# Antibody replacements at the interface with Immunity protein 35

The target was Immunity protein 35 of a polymorphic toxin system from Actinomycetes, possibly a single domain of it: MNIQELSALLQSKGVPADAYSIGSDSNESYCLLLEQGSWHVYYSERGNRNEERVYTSEADACQALLDMLLRDRTVQSYMRDN

The starting binder was an antibody Fv: VH: DVQLQESGPSLVKPSQTLSLTCSVTGDSVTSGPWSWIRKFPGNRLEYMGYVGRTGHIAYNPSLKSRISITRDTSKNQYYLDLNSVTTEDTATYYCANESRGYWGQGTLVTVSA VL: DIVLTQSPATLSVTPGNSVSLSCRASQSVSNYLHWYQQKSHESPRLLIKAASTLLSGIPSRFSGSGSGTDFTLSINSVETEDFGMYFCQQDVNSHVTFGGGTKLEIK

Predicted starting complex, target first:
Amino acid sequence: MNIQELSALLQSKGVPADAYSIGSDSNESYCLLLEQGSWHVYYSERGNRNEERVYTSEADACQALLDMLLRDRTVQSYMRDN
Amino acid sequence: DVQLQESGPSLVKPSQTLSLTCSVTGDSVTSGPWSWIRKFPGNRLEYMGYVGRTGHIAYNPSLKSRISITRDTSKNQYYLDLNSVTTEDTATYYCANESRGYWGQGTLVTVSA
Amino acid sequence: DIVLTQSPATLSVTPGNSVSLSCRASQSVSNYLHWYQQKSHESPRLLIKAASTLLSGIPSRFSGSGSGTDFTLSINSVETEDFGMYFCQQDVNSHVTFGGGTKLEIK
């Protein structure tokens, strides 16, 4: 799974667009960034990277972001109500 | 429908501690940053601090020596304690998750002898 | 500290005219700059998120622009309900700050 496929999958599952950010940091979002050849996945909050994981594989990073979003209670509540 | 409600005293004497409660319904106090913000007479807003999603706490440096923000996840509430108040702490106090557009109605706290 | 300077402090406008409100940051805040409206006896209302994203339910006559240090809130064809205080806020780091505000009043 690459980042284009991940974006399509998140939209099809009804994940709120403001819950994640691919390619850039966004406050109060799960972020997926490529930095110096490594894929970083984390939750951003006012300049802090929380629960950060680093991967060498785009596919592993994409799966990690998906898993974090689907386990998030706020995201789950939104998806259930919509 | 997320709702925030401030509660606590409307009058506090100088040198005492101002204690406020924010009760949150429709969202969890663990979902993101939950803030205390105050408005002084003359329409100036001051950010006081927040408790973040993971329990991380950050304070306005000008208040750091006398402010405490805590939360109780079982009651879905978070709290403000402001120690050693003076008349200059007279303000309307808001609890907020402002980045999501959620604000309490505000509570006026007057510090007076 | 990141200081946000709003100008003008007071802006008098005849309904139907357009205005722009300025917010300048003392150092870059990227696009982590947000705009709030506060009317008398009301809580602040989030208008614009991340410099330019209009919140659902906010009239399309409001728009935001800028990045880094210079930001503008624009109101096309001001309506009587738009009078009140306008604040910018940055949250690029955990030391969150507000601007001093611009009062929008009837001319």

The site centred on the target's loop residue R46, with acidic E28 and E45 nearby, and extended to Y43, N50 and D72. In the starting design, VH E98 and VL D91 formed salt bridges with R46, VH Y47 and VL S94 hydrogen-bonded to it, and VH P33, VH Y50 and VL V96 packed around it.

Binder residues carry the prefix VH or VL and are numbered sequentially along each chain; unprefixed residues belong to the target. All structures and outcomes here were computed, and none was measured. Each trial modified the running best, initially the starting design, and was compared with it.

## The pocket around R46 and E45

Trial 1 combined P to W at position 33 of VH with D to T at position 91 of VL, and was predicted to bind far worse. VH P33, in CDR-H1, had rested against E28, E45 and R46, while VL D91, in CDR-L3, had paired with R46 and hydrogen-bonded to N27. The variant could not be placed reliably. Crowding by tryptophan and loss of the negative charge were both plausible causes.

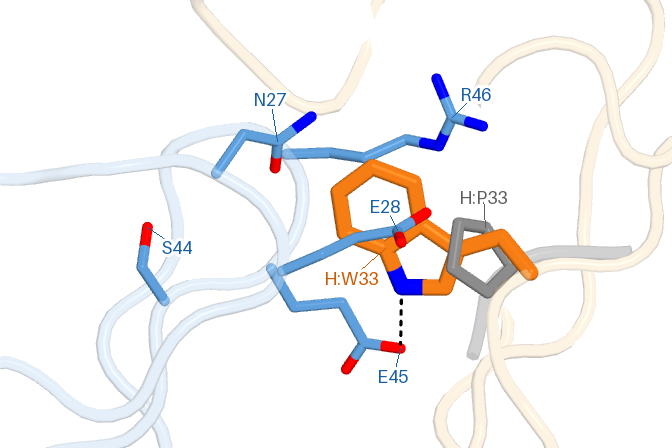
P to W at VH position 33 near E28, E45 and R46, with the old side chain gray, the new one orange and target residues blue. Here and below, any dashes link polar atoms that lie close in one sampled model; the text counts only contacts that most of the models share.

Trial 2 made two VH replacements, S to E at position 35 and Y to R at position 50, which were predicted to weaken binding greatly. VH S35 had only grazed R46, whereas the ring of VH Y50, in CDR-H2, had lain against it. No dependable pose emerged. Exchanging an aromatic wall for a positive charge beside R46 may have been unfavorable, although neither replacement was tested alone.

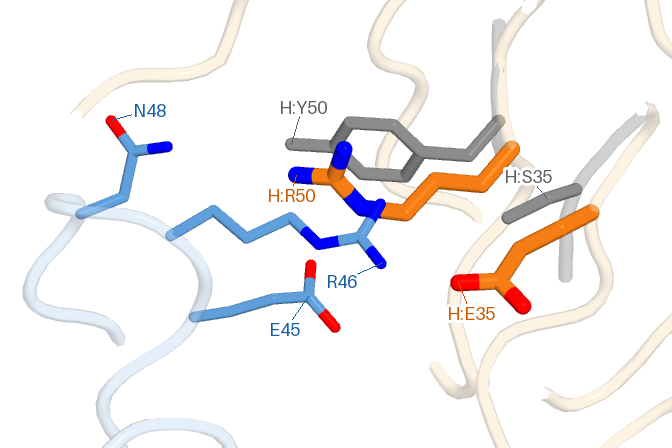
S to E at VH position 35 and Y to R at VH position 50, laid onto the earlier pose beside E45, R46 and N48.

In trial 3, G to E at position 52 of VH was predicted to leave binding about the same. The glycine had scarcely reached E45; the glutamate packed against it, bringing like charges together. VH Y50 and VH H56 gained hydrogen bonds to E45, but VH R53 lost those to Y30 and E45, and VH P33 lost its packing on R46. Gains and losses may have cancelled, and the replacement was not kept.

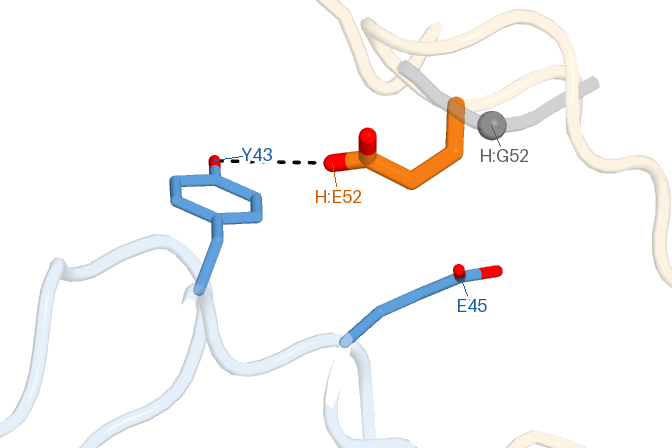
G to E at VH position 52, beside Y43 and E45.

Trial 4, P to D at position 33 of VH, was predicted to diminish binding. The proline had touched both E28 and E45, so an aspartate there would probably face repulsion despite the nearby R46. Losing proline's backbone constraint could also have mattered, but the modelled complex was too uncertain to tell.

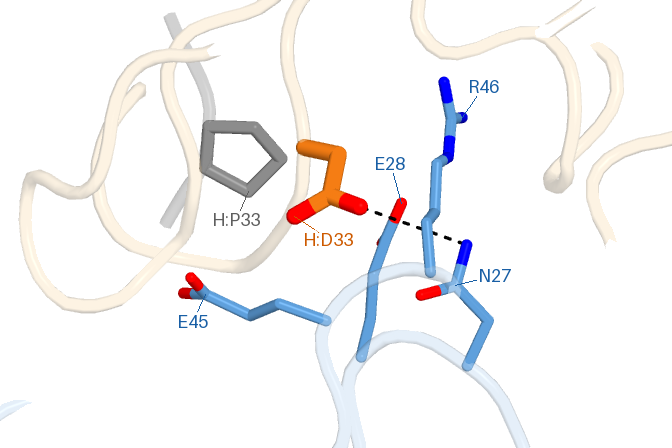
P to D at VH position 33, near E28, E45 and R46.

Trial 5 paired P to W at position 33 with R to L at position 53, both in VH, and was predicted to bind much worse. VH R53 had formed a salt bridge with D72, a hydrogen bond with Y30 and a backbone hydrogen bond with E45, and had packed against Y43. Leucine could not supply that side chain's polar contacts, and tryptophan may have crowded the pocket. The variant had no reliable pose in which to check either idea.

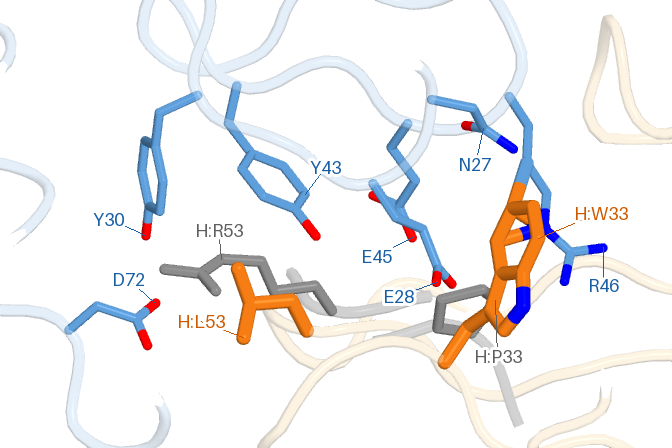
P to W at VH position 33 and R to L at VH position 53, with Y30, Y43, E45, R46 and D72.

## The CDR3 loops and their surroundings

Trial 6 introduced V to I at position 29 of VH and V to K at position 92 of VL, with essentially no predicted change in binding. VH position 29 made no stable target contact with either side chain, and VL position 92 only brushed R46 and G47 before and after. Both seemed too peripheral for these replacements to matter, and neither was retained.

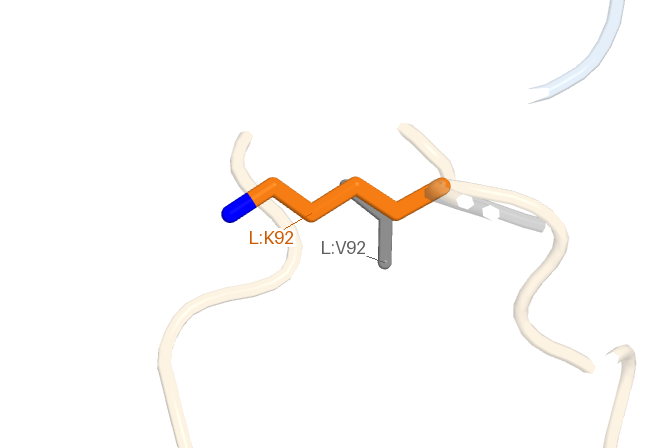
V to K at VL position 92, with no target residue close enough to be drawn.

In trial 7, D to W at position 91 of VL was predicted to weaken binding. The aspartate had sat near the like charge of E28, but it had also supplied a salt bridge to R46 and hydrogen bonds to N27. The new contacts could not be established. Losing the charge partner for R46 probably outweighed any relief of repulsion.

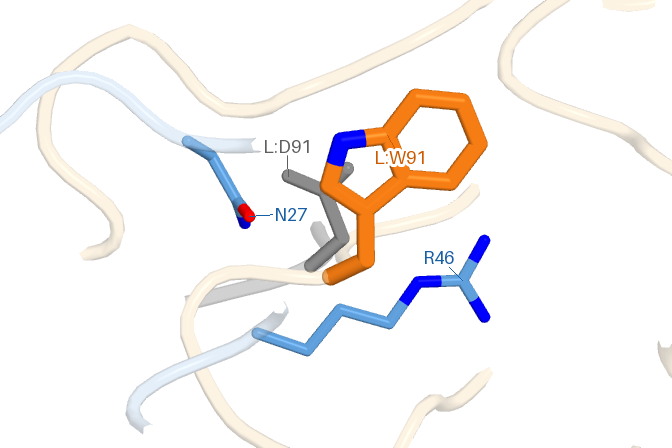
D to W at VL position 91, beside N27 and R46.

In trial 8, E to D at position 98 of VH was predicted to strengthen binding. This CDR-H3 residue kept its salt bridge to R46 with a side chain one methylene shorter. New packing appeared between VH Y50 and E45, VH R53 and T74, and VH T54 and Y43, while hydrogen bonds from VH R53 to Y30 and from VL Y32 to D25 disappeared. The shorter link may have let CDR-H2 settle more snugly against the target. This variant became the running best.

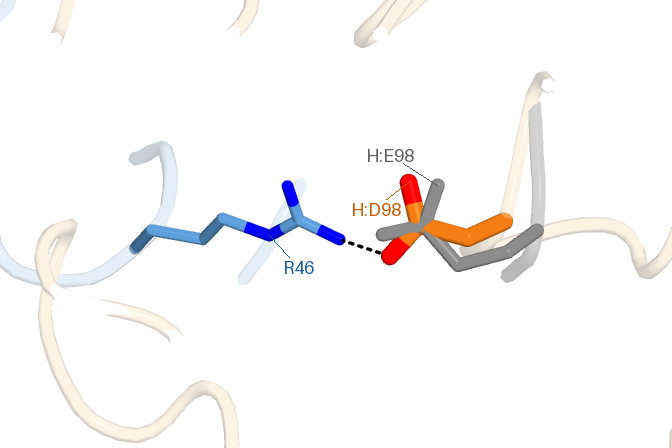
E to D at VH position 98 beside R46, with the old binder laid onto the new pose.

Trial 9 combined S to F at position 31 of VH with D to E at position 91 of VL, and was predicted to diminish binding sharply. VH S31 had made only glancing contact with T74, and VL D91 had remained paired with R46. With no trustworthy pose, it was unclear whether the bulky ring, the longer acid or both were responsible.

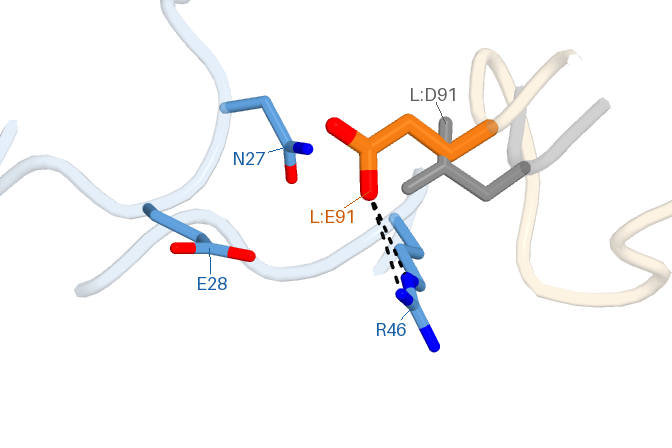
D to E at VL position 91, near N27, E28 and R46.

Trial 10 joined S to A at position 99 of VH to the same D to E at position 91 of VL, and was predicted to bind worse. Lacking a hydroxyl, VH A99 lost the serine's hydrogen bond to E28. VL E91 kept the salt bridge to R46 but no longer packed against it, and VH Y50 lost its packing on E45. Preserving the charge was therefore insufficient in this pair.

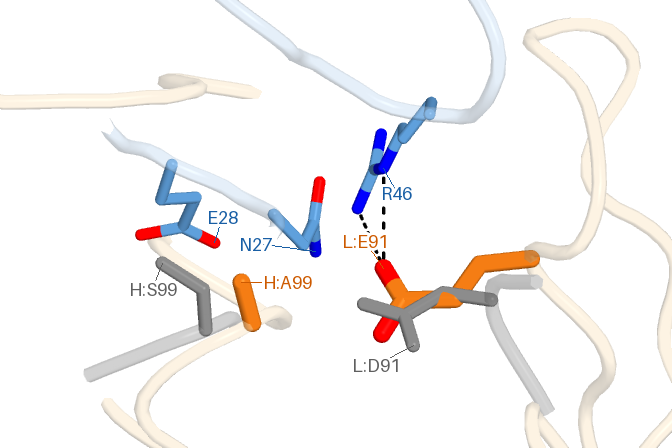
S to A at VH position 99 and D to E at VL position 91, with N27, E28 and R46.

## The rims near N27 and N48

Trial 11 made the replacements R to K at position 100 of VH and Y to S at position 32 of VL, which were predicted to boost binding. VH R100 had paired with E28 at the start but had no lasting target contact in the running best, and neither did the lysine. In CDR-L1, the serine gave up the tyrosine's packing on N27, and elsewhere VH P33 lost its packing on E28. These contacts did not explain the improvement. Both replacements were carried forward.

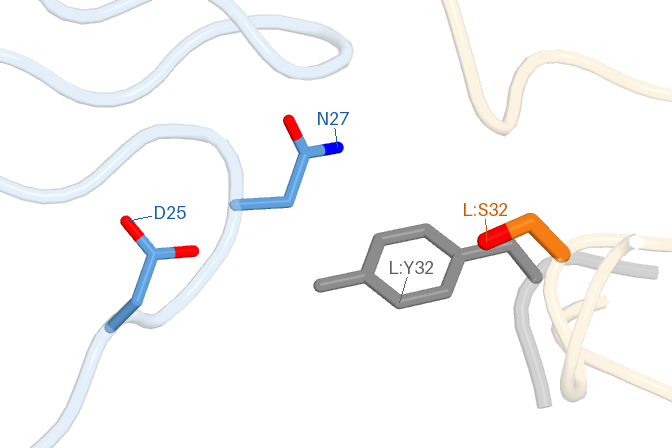
Y to S at VL position 32, near D25 and N27.

Trial 12, H to Y at position 56 of VH with H to F at position 95 of VL, was predicted to bind better. VH H56 had packed against N50, and the tyrosine reached both N48 and N50. VL position 95 made no persistent target contact in either form. Broader ring packing against the two amides was a plausible explanation, although an indirect effect of VL F95 could not be excluded. Both entered the running best.

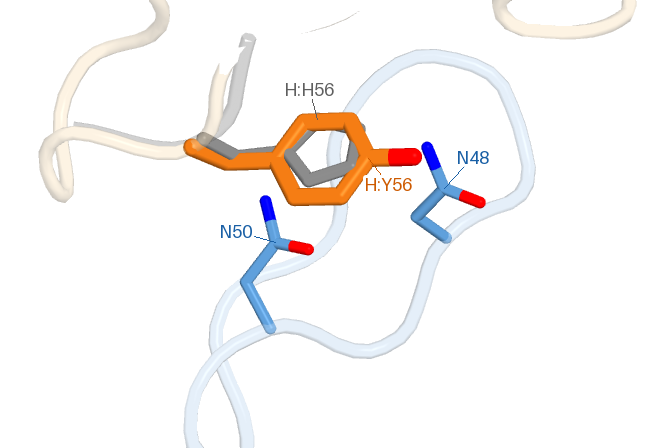
H to Y at VH position 56, beside N48 and N50.

## The surface from R46 to D72

In trial 13, P to Q at position 33 and R to S at position 53, both in VH, were predicted to weaken binding severely. VH P33 had lined the R46 pocket, while VH R53 had lain against Y43 and T74 and paired with D72. The variant's placement was uncertain, but serine lacked both the reach and the charge for that role, and glutamine may have disturbed the pocket.

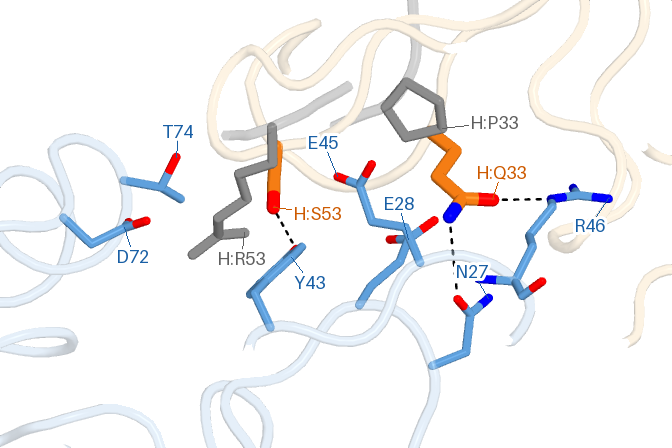
P to Q at VH position 33 and R to S at VH position 53, with Y43, R46, D72 and T74.

Trial 14 combined P to W at position 33 with Y to L at position 56, both in VH, and was predicted to bind far worse. The proline had packed against R46 and the tyrosine against N48 and N50; their successors' contacts could not be assigned. The result again suggested little room at VH position 33, though tryptophan was never tried there alone.

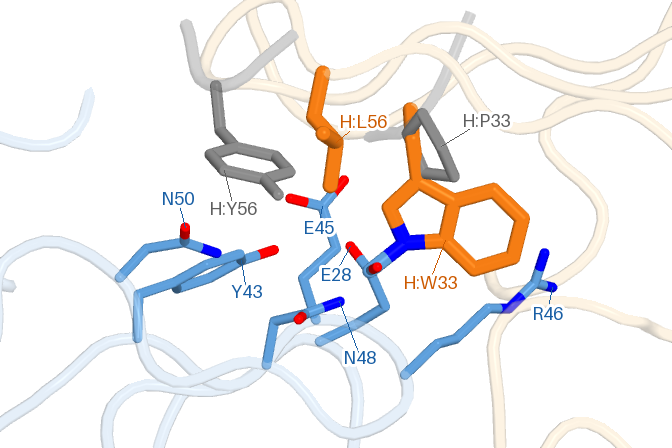
P to W at VH position 33 and Y to L at VH position 56, with E45, R46, N48 and N50.

For trial 15, Y to L at position 50 of VH and N to G at position 93 of VL were predicted to diminish binding greatly. VH Y50 had flanked R46, which VL N93 had only skimmed. No convincing pose was obtained. Leucine may have been a poor substitute for a flat ring against arginine, and glycine may have loosened CDR-L3.

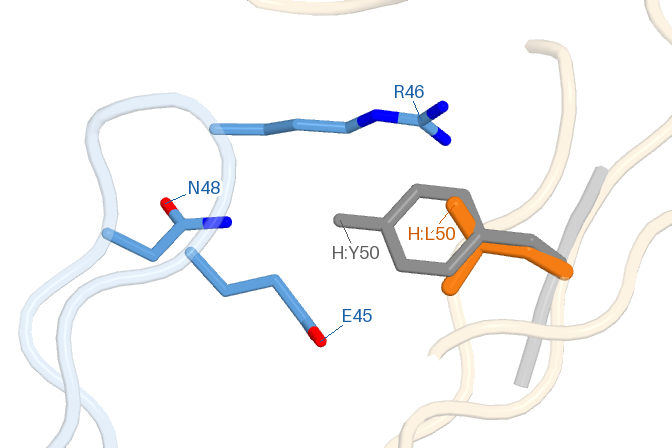
Y to L at VH position 50, laid onto the earlier pose near E45, R46 and N48.

Trial 16 introduced S to R at position 31 and Y to L at position 56, both in VH, and was predicted to bind much worse. VH R31 gained a salt bridge with D72, already the partner of VH R53, which lost its packing on T74. VH L56 still packed against N48 but no longer against N50. The added salt bridge apparently did not compensate, perhaps because the two arginines competed for one patch.

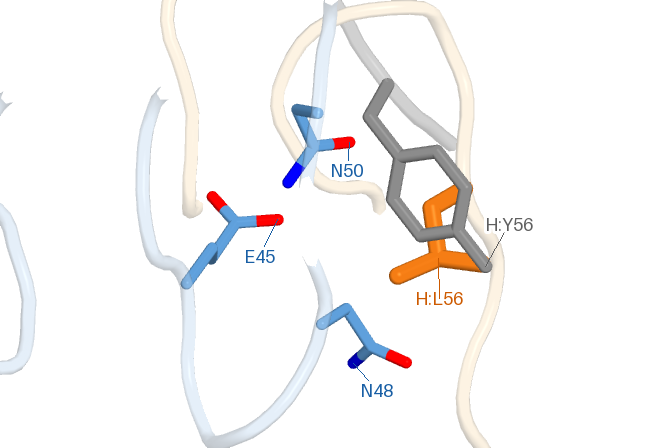
Y to L at VH position 56, near E45, N48 and N50.

In trial 17, D to N at position 91 of VL was predicted to weaken binding greatly. The asparagine still packed against R46 and formed hydrogen bonds to N27 and E28, but the salt bridge was gone. Among other shifts, VH R53 exchanged D72 for E51 as its charge partner and left T74. Because the amide was nearly the size of the acid, this single replacement pointed to the negative charge as the important property.

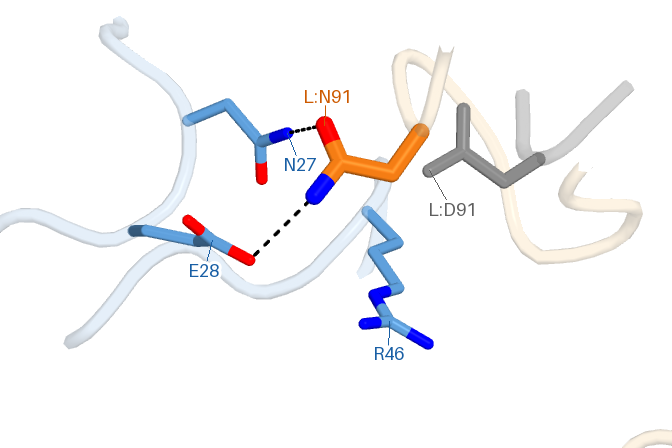
D to N at VL position 91, beside N27, E28 and R46.

## The whole interface

The best design overall came from trial 12 and was predicted to bind far better than the start. It carried VH Y56, VH D98, VH K100, VL S32 and VL F95, and its interface was modelled with confidence.

Its sequence was: VH: DVQLQESGPSLVKPSQTLSLTCSVTGDSVTSGPWSWIRKFPGNRLEYMGYVGRTGYIAYNPSLKSRISITRDTSKNQYYLDLNSVTTEDTATYYCANDSKGYWGQGTLVTVSA VL: DIVLTQSPATLSVTPGNSVSLSCRASQSVSNSLHWYQQKSHESPRLLIKAASTLLSGIPSRFSGSGSGTDFTLSINSVETEDFGMYFCQQDVNSFVTFGGGTKLEIK

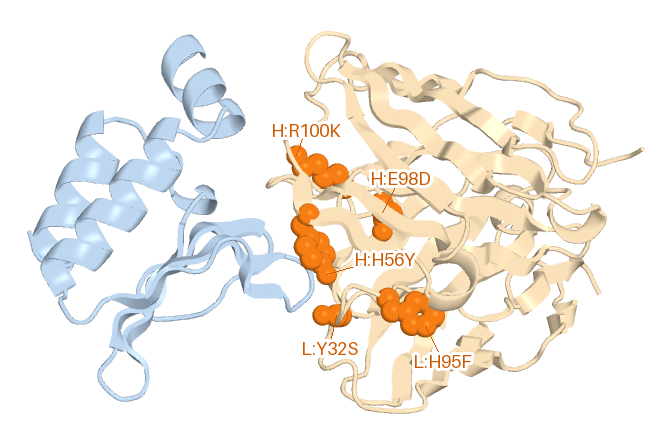
The final complex, with the target pale blue, the binder pale orange and side chains that differ from the start as orange spheres.

The predictions favored a close-fitting, acidic pocket around R46, with aspartates at VH position 98 and VL position 91. Its walls were a compact proline at VH position 33 and an aromatic ring at VH position 50, supported by VH Y47, VL S94 and VL V96, which were never varied. Beyond the pocket, the favored design used arginine at VH position 53 to span Y43, T74 and D72, tyrosine at VH position 56 to cover N48 and N50, and a serine hydroxyl at VH position 99 for E28. The evidence for VH positions 50, 53, 56 and 99 came only from paired replacements.

The predictions disfavored neutralizing VL D91 or placing an acid at VH position 33. They also went against pairs that lengthened VL D91, enlarged VH P33, or removed the VH R53 charge or the CDR-H2 rings. Peripheral positions such as VL 32 and VH 100 allowed more freedom, but new polar contacts did not make up for lost core contacts in predicted binding.